The starting design was a helical minibinder of 70 residues, modelled against a MarR family transcriptional regulator.

Target sequence: MTLIKIKRVYEDPEPTDGYRVLVDRLWPRGMKKEHLKYDAWEKGITPSSELRKWFHENPIGNWESFSAMYRKELETSEAVQDFLTKIKSYETITLLYASKEPVRNHARILQQFLETHLGES

Starting binder sequence: DYDYYYYQIQLELEEISDEIDDARARGDRDALRDAKRRFGAVLRRAFRYYKYSDEFDGFAFLYDYYMRDQ

Structure prediction before any mutation:
Amino acid sequence: MTLIKIKRVYEDPEPTDGYRVLVDRLWPRGMKKEHLKYDAWEKGITPSSELRKWFHENPIGNWESFSAMYRKELETSEAVQDFLTKIKSYETITLLYASKEPVRNHARILQQFLETHLGES
Amino acid sequence: DYDYYYYQIQLELEEISDEIDDARARGDRDALRDAKRRFGAVLRRAFRYYKYSDEFDGFAFLYDYYMRDQ
């Protein structure tokens, strides 16, 4: 079963990262093109623009609802289903994100979702 | 506020990038041209404001990604 890691884009790449996937909607703040090593940019599995906009009106207060709504977006997403199929062919993938939040970030929600649903398909 | 302006620019770019992706998916050339024009205008504002900042490279990358046919 594929190992799914998460890592901030600002940390050094490691050979054990496997297939490196950027899961931010836009380019990470302050990151030079030549410094970010990634194999894919999966914009379609990130939170919707509407959800991100609503979340940023009150990030702390909206986190619980954001988390629940993002999980629902993932449940019905064709892009996520395609991604789940794709990653089965890799031993390890690493989801790359820019947020400073180690717990309240969308990459952690995505990691948990993928881990749960890899066993079902 | 400097961080506020960056965030506002990001929201504008996100919304228009969705319009670009949608126009490409349905083959709407007029919608694509209009969305790219608006995306480019936001990027030109960002280039001017962030010319000497680390953020410049990211905006330049977005220009290449969305404005050039690749």
């Amino acid at each position: 079963m594929t190992l799914i890691k998460i890592k901030r884009v600002y940390e050094d790449p490691e050979p054990t990262d496997g297939y490196r996937v950027l899961v931010d909607r836009l380019w990470p703040r302050g990151m030079k093109k030549e410094h970010l090593k990634y194999d894919a940019w999966e914009k379609g599995i990130t939170p919707s623009s509407e959800l991100r906009k609503w979340f940023h009106e009150n990030p702390i207060g909206n986190w619980e609802s954001f988390s629940a709504m993002y999980r629902k977006e993932l449940e019905t997403s064709e892009a996520v289903q395609d991604f789940l199929t794709k990653i089965k062919s890799y031993e390890t993938i690493t989801l790359l994100y820019a947020s400073k939040e180690p717990v309240r970030n969308h990459a952690r929600i995505l990691q948990q979702f993928l881990e749960t649903h890899l066993g079902e398909s | 506020d400097y961080d506020y302006y960056y965030y506002q620019i990001q929201l504008e770019l996100e919304e228009i990038s969705d319009e670009i992706d949608d126009a490409r998916a349905r083959g709407d050339r007029d919608a694509l041209r209009d969305a790219k024009r608006r995306f480019g205008a936001v990027l030109r504002r960002a280039f001017r404001y962030y010319k000497y900042s680390d953020e410049f490279d990211g905006f330049a990358f977005l220009y290449d990604y969305y404005m050039r046919d690749q």

The binder laid its first and third helices on a surface rich in basic side chains. Helix 1 crossed the target's Leu26 and paired acidic residues with Arg25 and Arg29 in a target loop and with Arg52 and Lys53 in a target helix. Helix 3 covered the target's Trp27 and Trp41 and reached its Arg29, Lys32, Lys33 and Lys43. All structures described here were computed, and every gain, loss or tie is likewise an estimate rather than a measurement. Each variant was made from, and compared with, the best design so far, termed the incumbent.

The first substitution, D18E, lengthened a helix 1 aspartate that formed a salt bridge with the target's Arg25 and a hydrogen bond with its Ser49. The variant came out far ahead in the prediction and became the incumbent. Glu18 lay against Arg25, Ser48 and Ser49 and added a hydrogen bond to the Ser49 backbone, although the salt bridge was gone, as was the packing of binder Asp57 on target Lys32. The extra methylene probably brought the carboxylate within reach of that backbone.

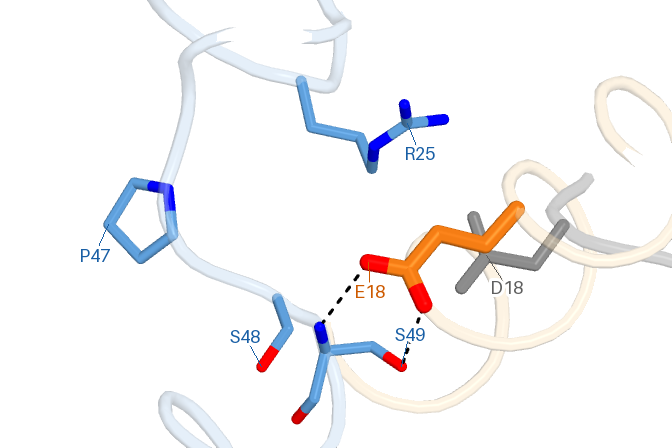
D18E beside Arg25, Ser48 and Ser49, with the old side chain in gray, the new one in orange and target residues in blue. Only one of the repeated predictions is pictured each time, with dashes for its possible hydrogen bonds; only those that persist from model to model count as bonds in the text.

In helix 3, E55R reversed the charge of a glutamate that rested on the target's Arg29 and formed a salt bridge with it. This variant fell far behind. It could not be placed on the target with confidence, plausibly because an attraction had become a repulsion between two arginines.

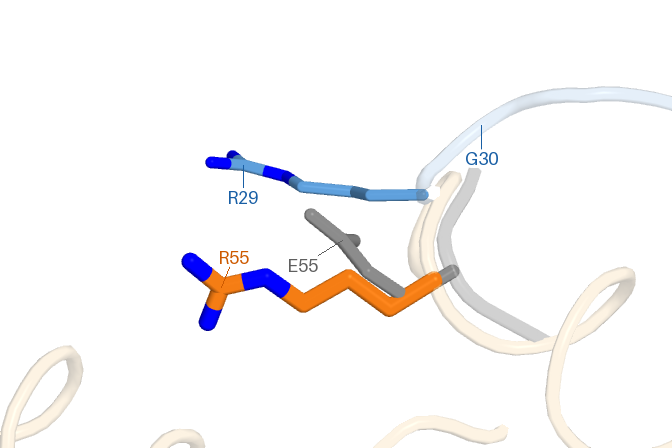
E55R near the target's Arg29 and Gly30.

E18D+F61D shortened the glutamate bonded to target Ser49 and replaced a helix 3 phenylalanine lodged against the target's Trp27, Lys33 and Trp41. The prediction put the pair far behind, with no reliable binding arrangement. Undoing the earlier gain and setting a charge beside two tryptophans may both have contributed.

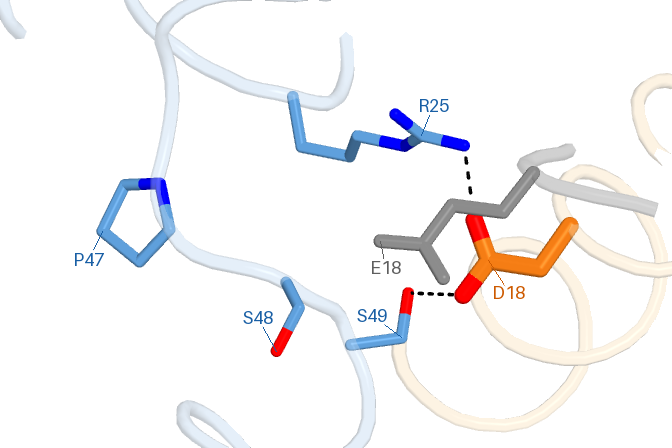
E18D with the target's Arg25, Ser48 and Ser49.

E15D shortened the helix 1 glutamate that paired with the target's Lys53, and it came out behind. Asp15 kept the salt bridge, leaned on Lys53 and gained a hydrogen bond to target Ser49, so the contacts did not explain the loss.

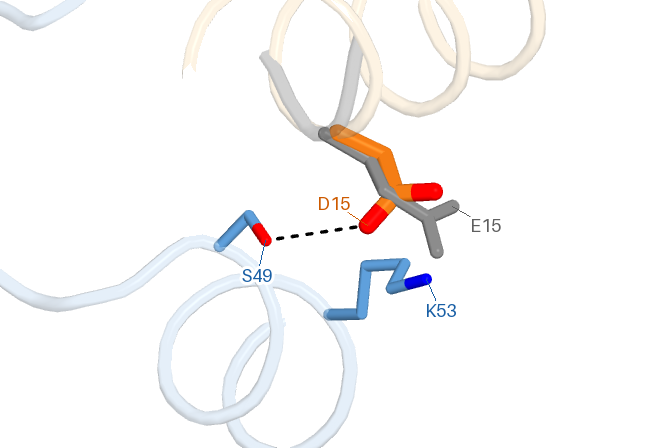
E15D next to the target's Ser49 and Lys53.

Two helix 3 residues changed in D54G+Y65D. Asp54 only grazed the target's Gly30, whereas Tyr65 lay on its Trp41 and hydrogen-bonded to its Lys43. The variant finished behind the incumbent. Gly54 remained peripheral, while Asp65 gave up Trp41 and formed a salt bridge with Lys43, which lost its bridge to binder Asp21. Aromatic packing seemed to have been spent on a mere exchange of charge partners, though glycine may also have loosened the helix.

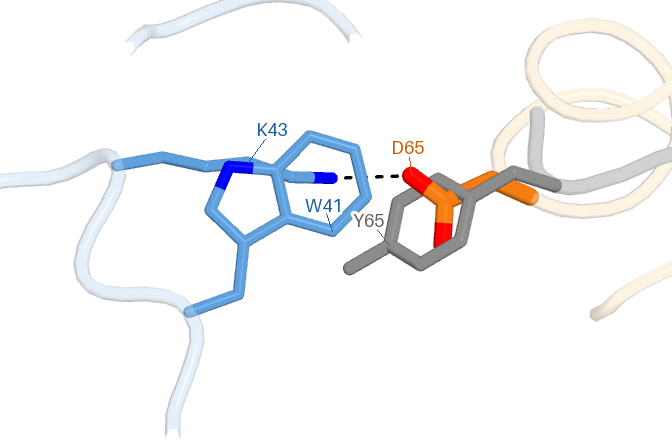
Y65D with the target's Trp41 and Lys43.

F61M+L62F altered neighbouring hydrophobic residues of the binder: Phe61, which met the target's Trp27, Lys33 and Trp41, and Leu62, which met its Leu26 and Trp27. In the prediction this combination landed far behind, and no dependable complex emerged. Since both replacements were nonpolar, the patch appeared to be sensitive to shape as well as hydrophobicity.

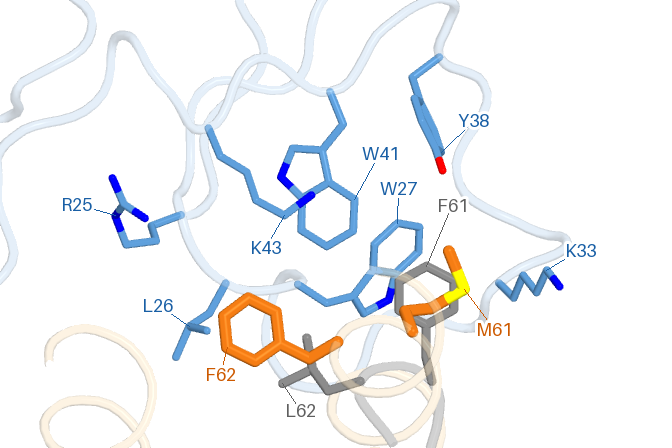
F61M+L62F among the target's Leu26, Trp27, Lys33 and Trp41.

L13I+F61H exchanged a helix 1 leucine that touched target Leu26, together with the phenylalanine on the two tryptophans. The variant came out behind. Ile13 made no lasting contact, and His61 kept Trp27 and Lys33 but traded Trp41 for a hydrogen bond to target Tyr38. Among other shifts, binder Glu18 lost its bond to the Ser49 backbone, and binder Asp57 approached the like-charged target Glu34. Poorer nonpolar packing at either substituted site could have been responsible.

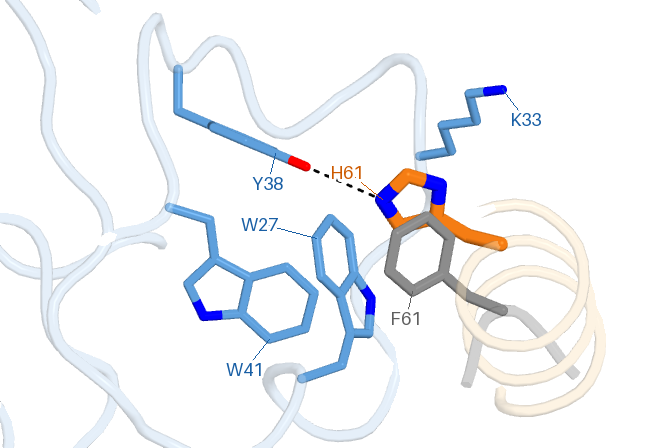
F61H with the target's Trp27, Lys33, Tyr38 and Trp41.

D54P put proline in place of the helix 3 aspartate that skimmed target Gly30. It came out about level, and the incumbent was retained. Pro54 was just as marginal to the interface, and its place near the start of the helix may explain why proline was tolerated.

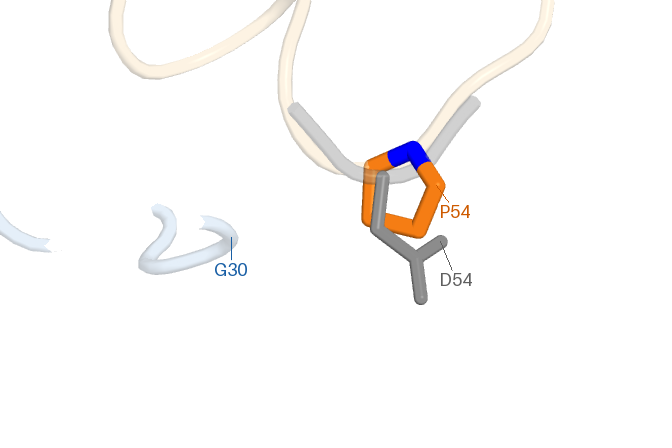
D54P near the target's Gly30.

E15K+L62G reversed the charge facing target Lys53 and removed the side chain resting on the target's Leu26 and Trp27. The prediction left this variant far behind. Lys15 found another partner in target Glu50, but Gly62 held no steady contact, and binder Gln10 came away from Leu26. A gap in the hydrophobic patch was a likely cause, although the charge reversal could have shared the blame.

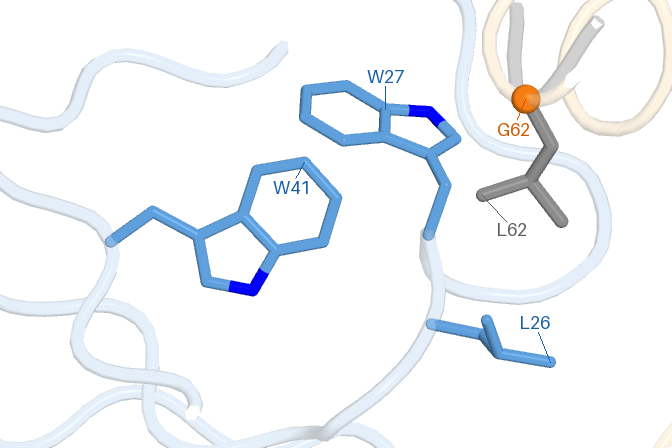
L62G beside the target's Leu26, Trp27 and Trp41.

D3E+E14M changed two acids of helix 1. Asp3 formed a salt bridge with target Arg29, while Glu14 lay among the target's Arg25, Leu26 and Arg52 and bridged to the last. The variant came out ahead, and both substitutions were carried forward. Glu3 kept its salt bridge, and Met14 packed against the same residues as before without one, while binder Glu18 left target Ser48. Methionine may suit Leu26 and the aliphatic stems of the arginines, but its effect was not separated from that of Glu3.

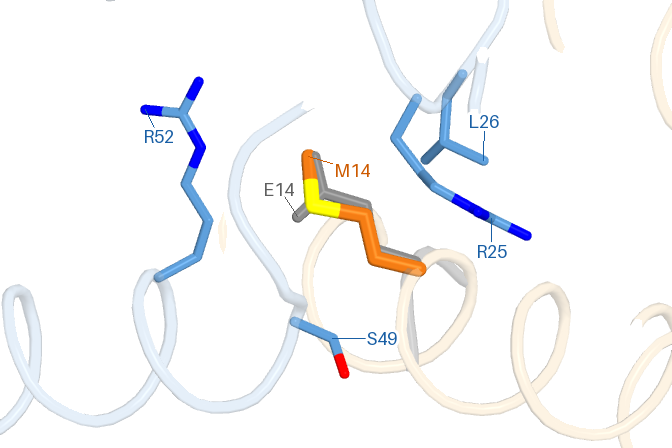
E14M among the target's Arg25, Leu26 and Arg52.

L11F enlarged a helix 1 leucine in contact with the target's Arg52 and Lys53. The result was neither ahead nor behind, and leucine stayed. Phe11 reached target His56 as well, but the broader contact brought no evident benefit.

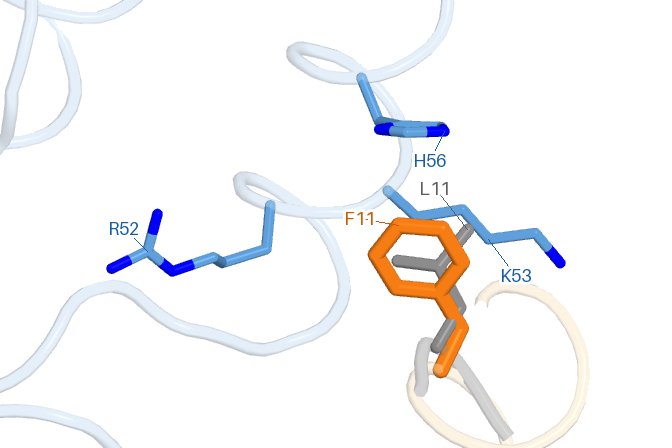
L11F with the target's Arg52, Lys53 and His56.

M14E+F61D placed acids where the binder's methionine met target Arg25, Leu26 and Arg52 and where its phenylalanine met target Trp27, Lys33 and Trp41. This pair dropped far behind and yielded no credible placement. Glu14 had been compatible with a well-defined interface earlier, so suspicion fell mainly on Asp61.

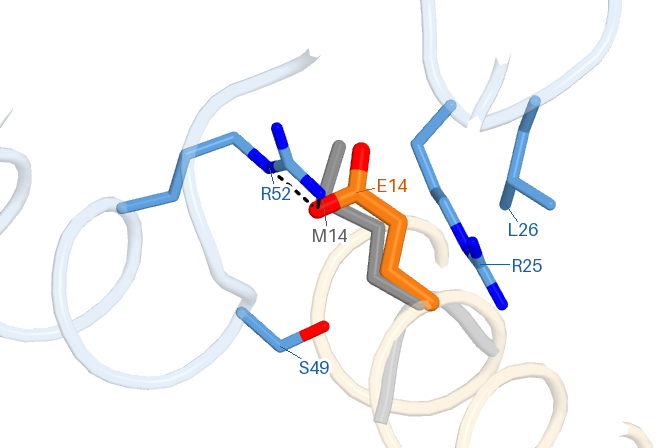
M14E beside the target's Arg25, Leu26 and Arg52.

E15D was then tested in the newer incumbent, where Glu15 only brushed the target's Ser49 and Lys53. It came out behind in the prediction. Asp15 made a hydrogen bond to Ser49 and a salt bridge to Lys53, which again left the loss unexplained. Aspartate's weaker tendency to form helices was one possible reason.

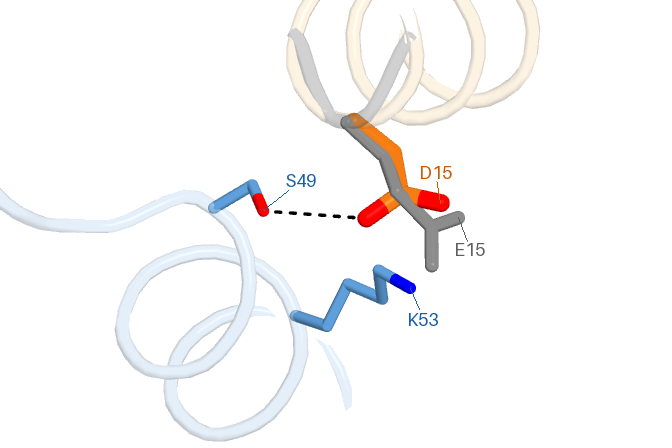
E15D with the target's Ser49 and Lys53.

Q10E+G58S involved both contacting helices: Gln10 lay on target Leu26, and Gly58 scarcely reached the target's Trp27 and Met31. The prediction placed this variant ahead, making it the incumbent. Glu10 stayed on Leu26, while Ser58 settled against target Arg29 and Gly30 and hydrogen-bonded to the Gly30 backbone. The new hold on the loop, the added negative charge near a basic surface, or both could account for the gain.

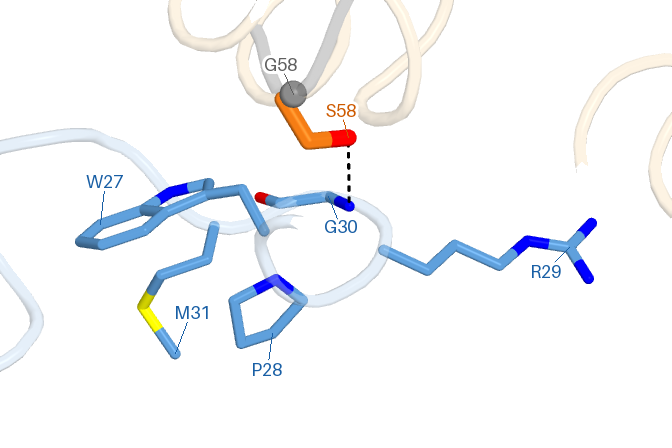
G58S along the target loop from Trp27 to Met31.

I9V+R24L changed two helix 1 residues that had no persistent contact with the target. The variant finished roughly even and was not kept. Neither new side chain engaged the target, consistent with positions outside the interface.

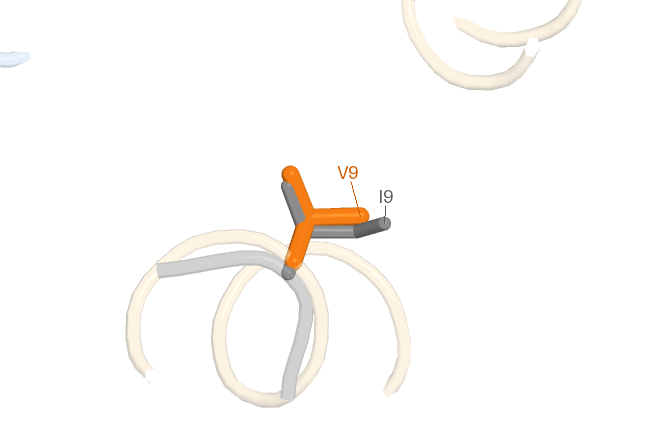
I9V, with no target residue near enough to be drawn.

D54P was tried again, now with Ser58 in the binder and with Asp54 still at the fringe of target Gly30. The prediction showed essentially no change, so aspartate remained. Proline also hardly touched Gly30, suggesting that little depended on this side chain.

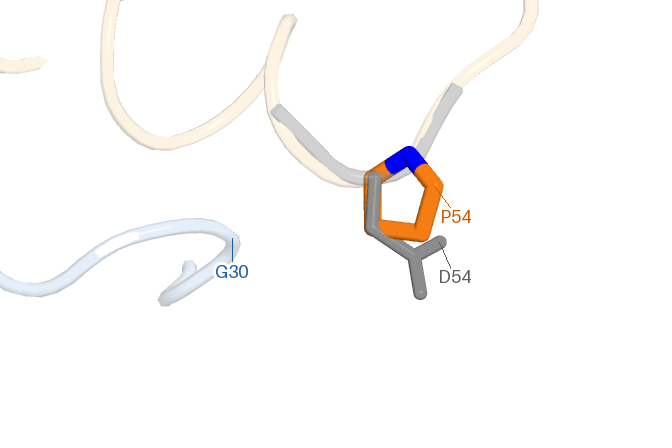
D54P beside the target's Gly30.

Y7E replaced a helix 1 tyrosine that had touched target His56 in the starting design but had no stable contact in the incumbent. It came out about level and was not adopted. Glu7 did lie against His56, a contact that apparently counted for little.

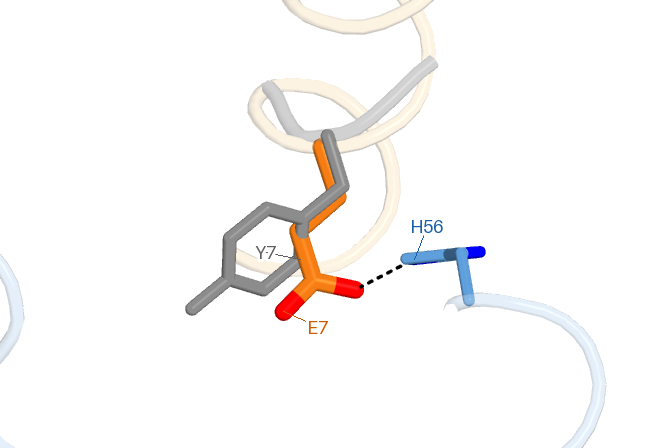
Y7E near the target's His56.

S17G+E18F removed two polar side chains from helix 1. Ser17 hydrogen-bonded to target Arg25, and Glu18 to target Ser49, including its backbone. The variant came out far behind. Gly17 barely reached Arg25, Phe18 lay on Arg25 and Ser49 without hydrogen bonds, and binder Leu11 lost target Arg52. Bulk seemed a poor replacement for these polar interactions, and glycine may also have weakened the helix.

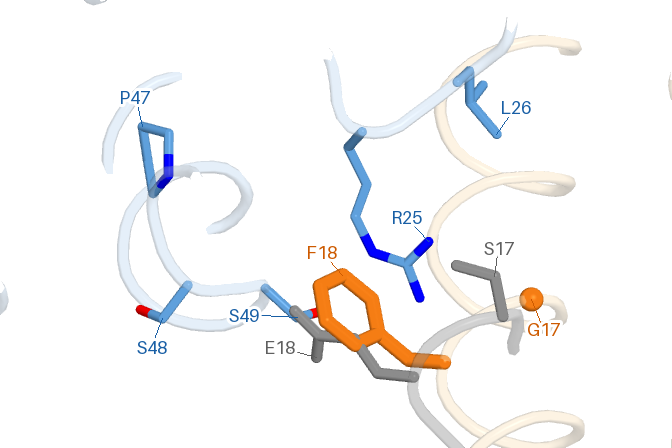
S17G+E18F with the target's Arg25, Ser48 and Ser49.

The best design overall carried D3E+Q10E+E14M+D18E+G58S. It came out far ahead of the starting design in the prediction, with a confidently modelled interface.

Final binder sequence: DYEYYYYQIELELMEISEEIDDARARGDRDALRDAKRRFGAVLRRAFRYYKYSDEFDSFAFLYDYYMRDQ

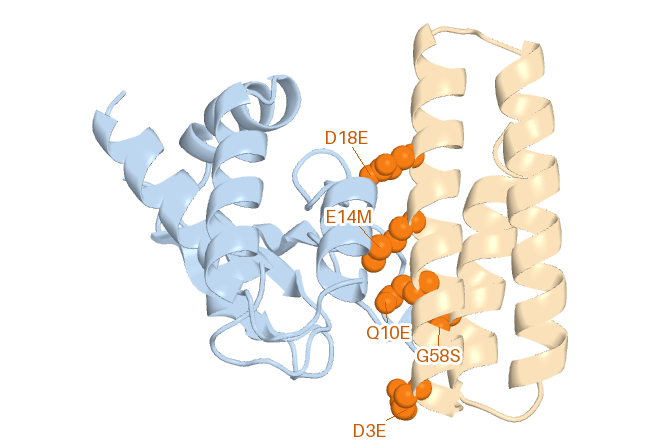
The final complex, with the target in pale blue, the binder in pale orange and the side chains that differ from the start as orange spheres.

The predictions favored a binder with well-fitted nonpolar contacts surrounded by acidic and hydrogen-bonding groups. Binder Phe61, Leu62 and Tyr65 covered the target's Leu26, Trp27 and Trp41, with Glu10, Leu13 and Met14 of helix 1 also meeting Leu26. The clearest single preference was for glutamate at binder position 18, long enough to reach the backbone of target Ser49. Serines at binder positions 17 and 58 supplied hydrogen bonds to target Arg25 and Gly30. Among the binder's acids, Glu3 and Glu55 paired with target Arg29, Asp21 with Arg25 and Lys43, and Asp57 with Lys32.

The predictions disfavored arginine at binder position 55 and aspartate at 15, as well as every combination that replaced Phe61, Leu62, Tyr65 or Glu18. Positions 7, 9, 11 and 24 tolerated the substitutions tried, and 54 accepted proline, all without gain. Extra contacts alone did not ensure better predicted binding: the favored designs kept the tryptophans covered, held acids opposite Arg29 and reached the target's backbone with polar side chains of suitable length.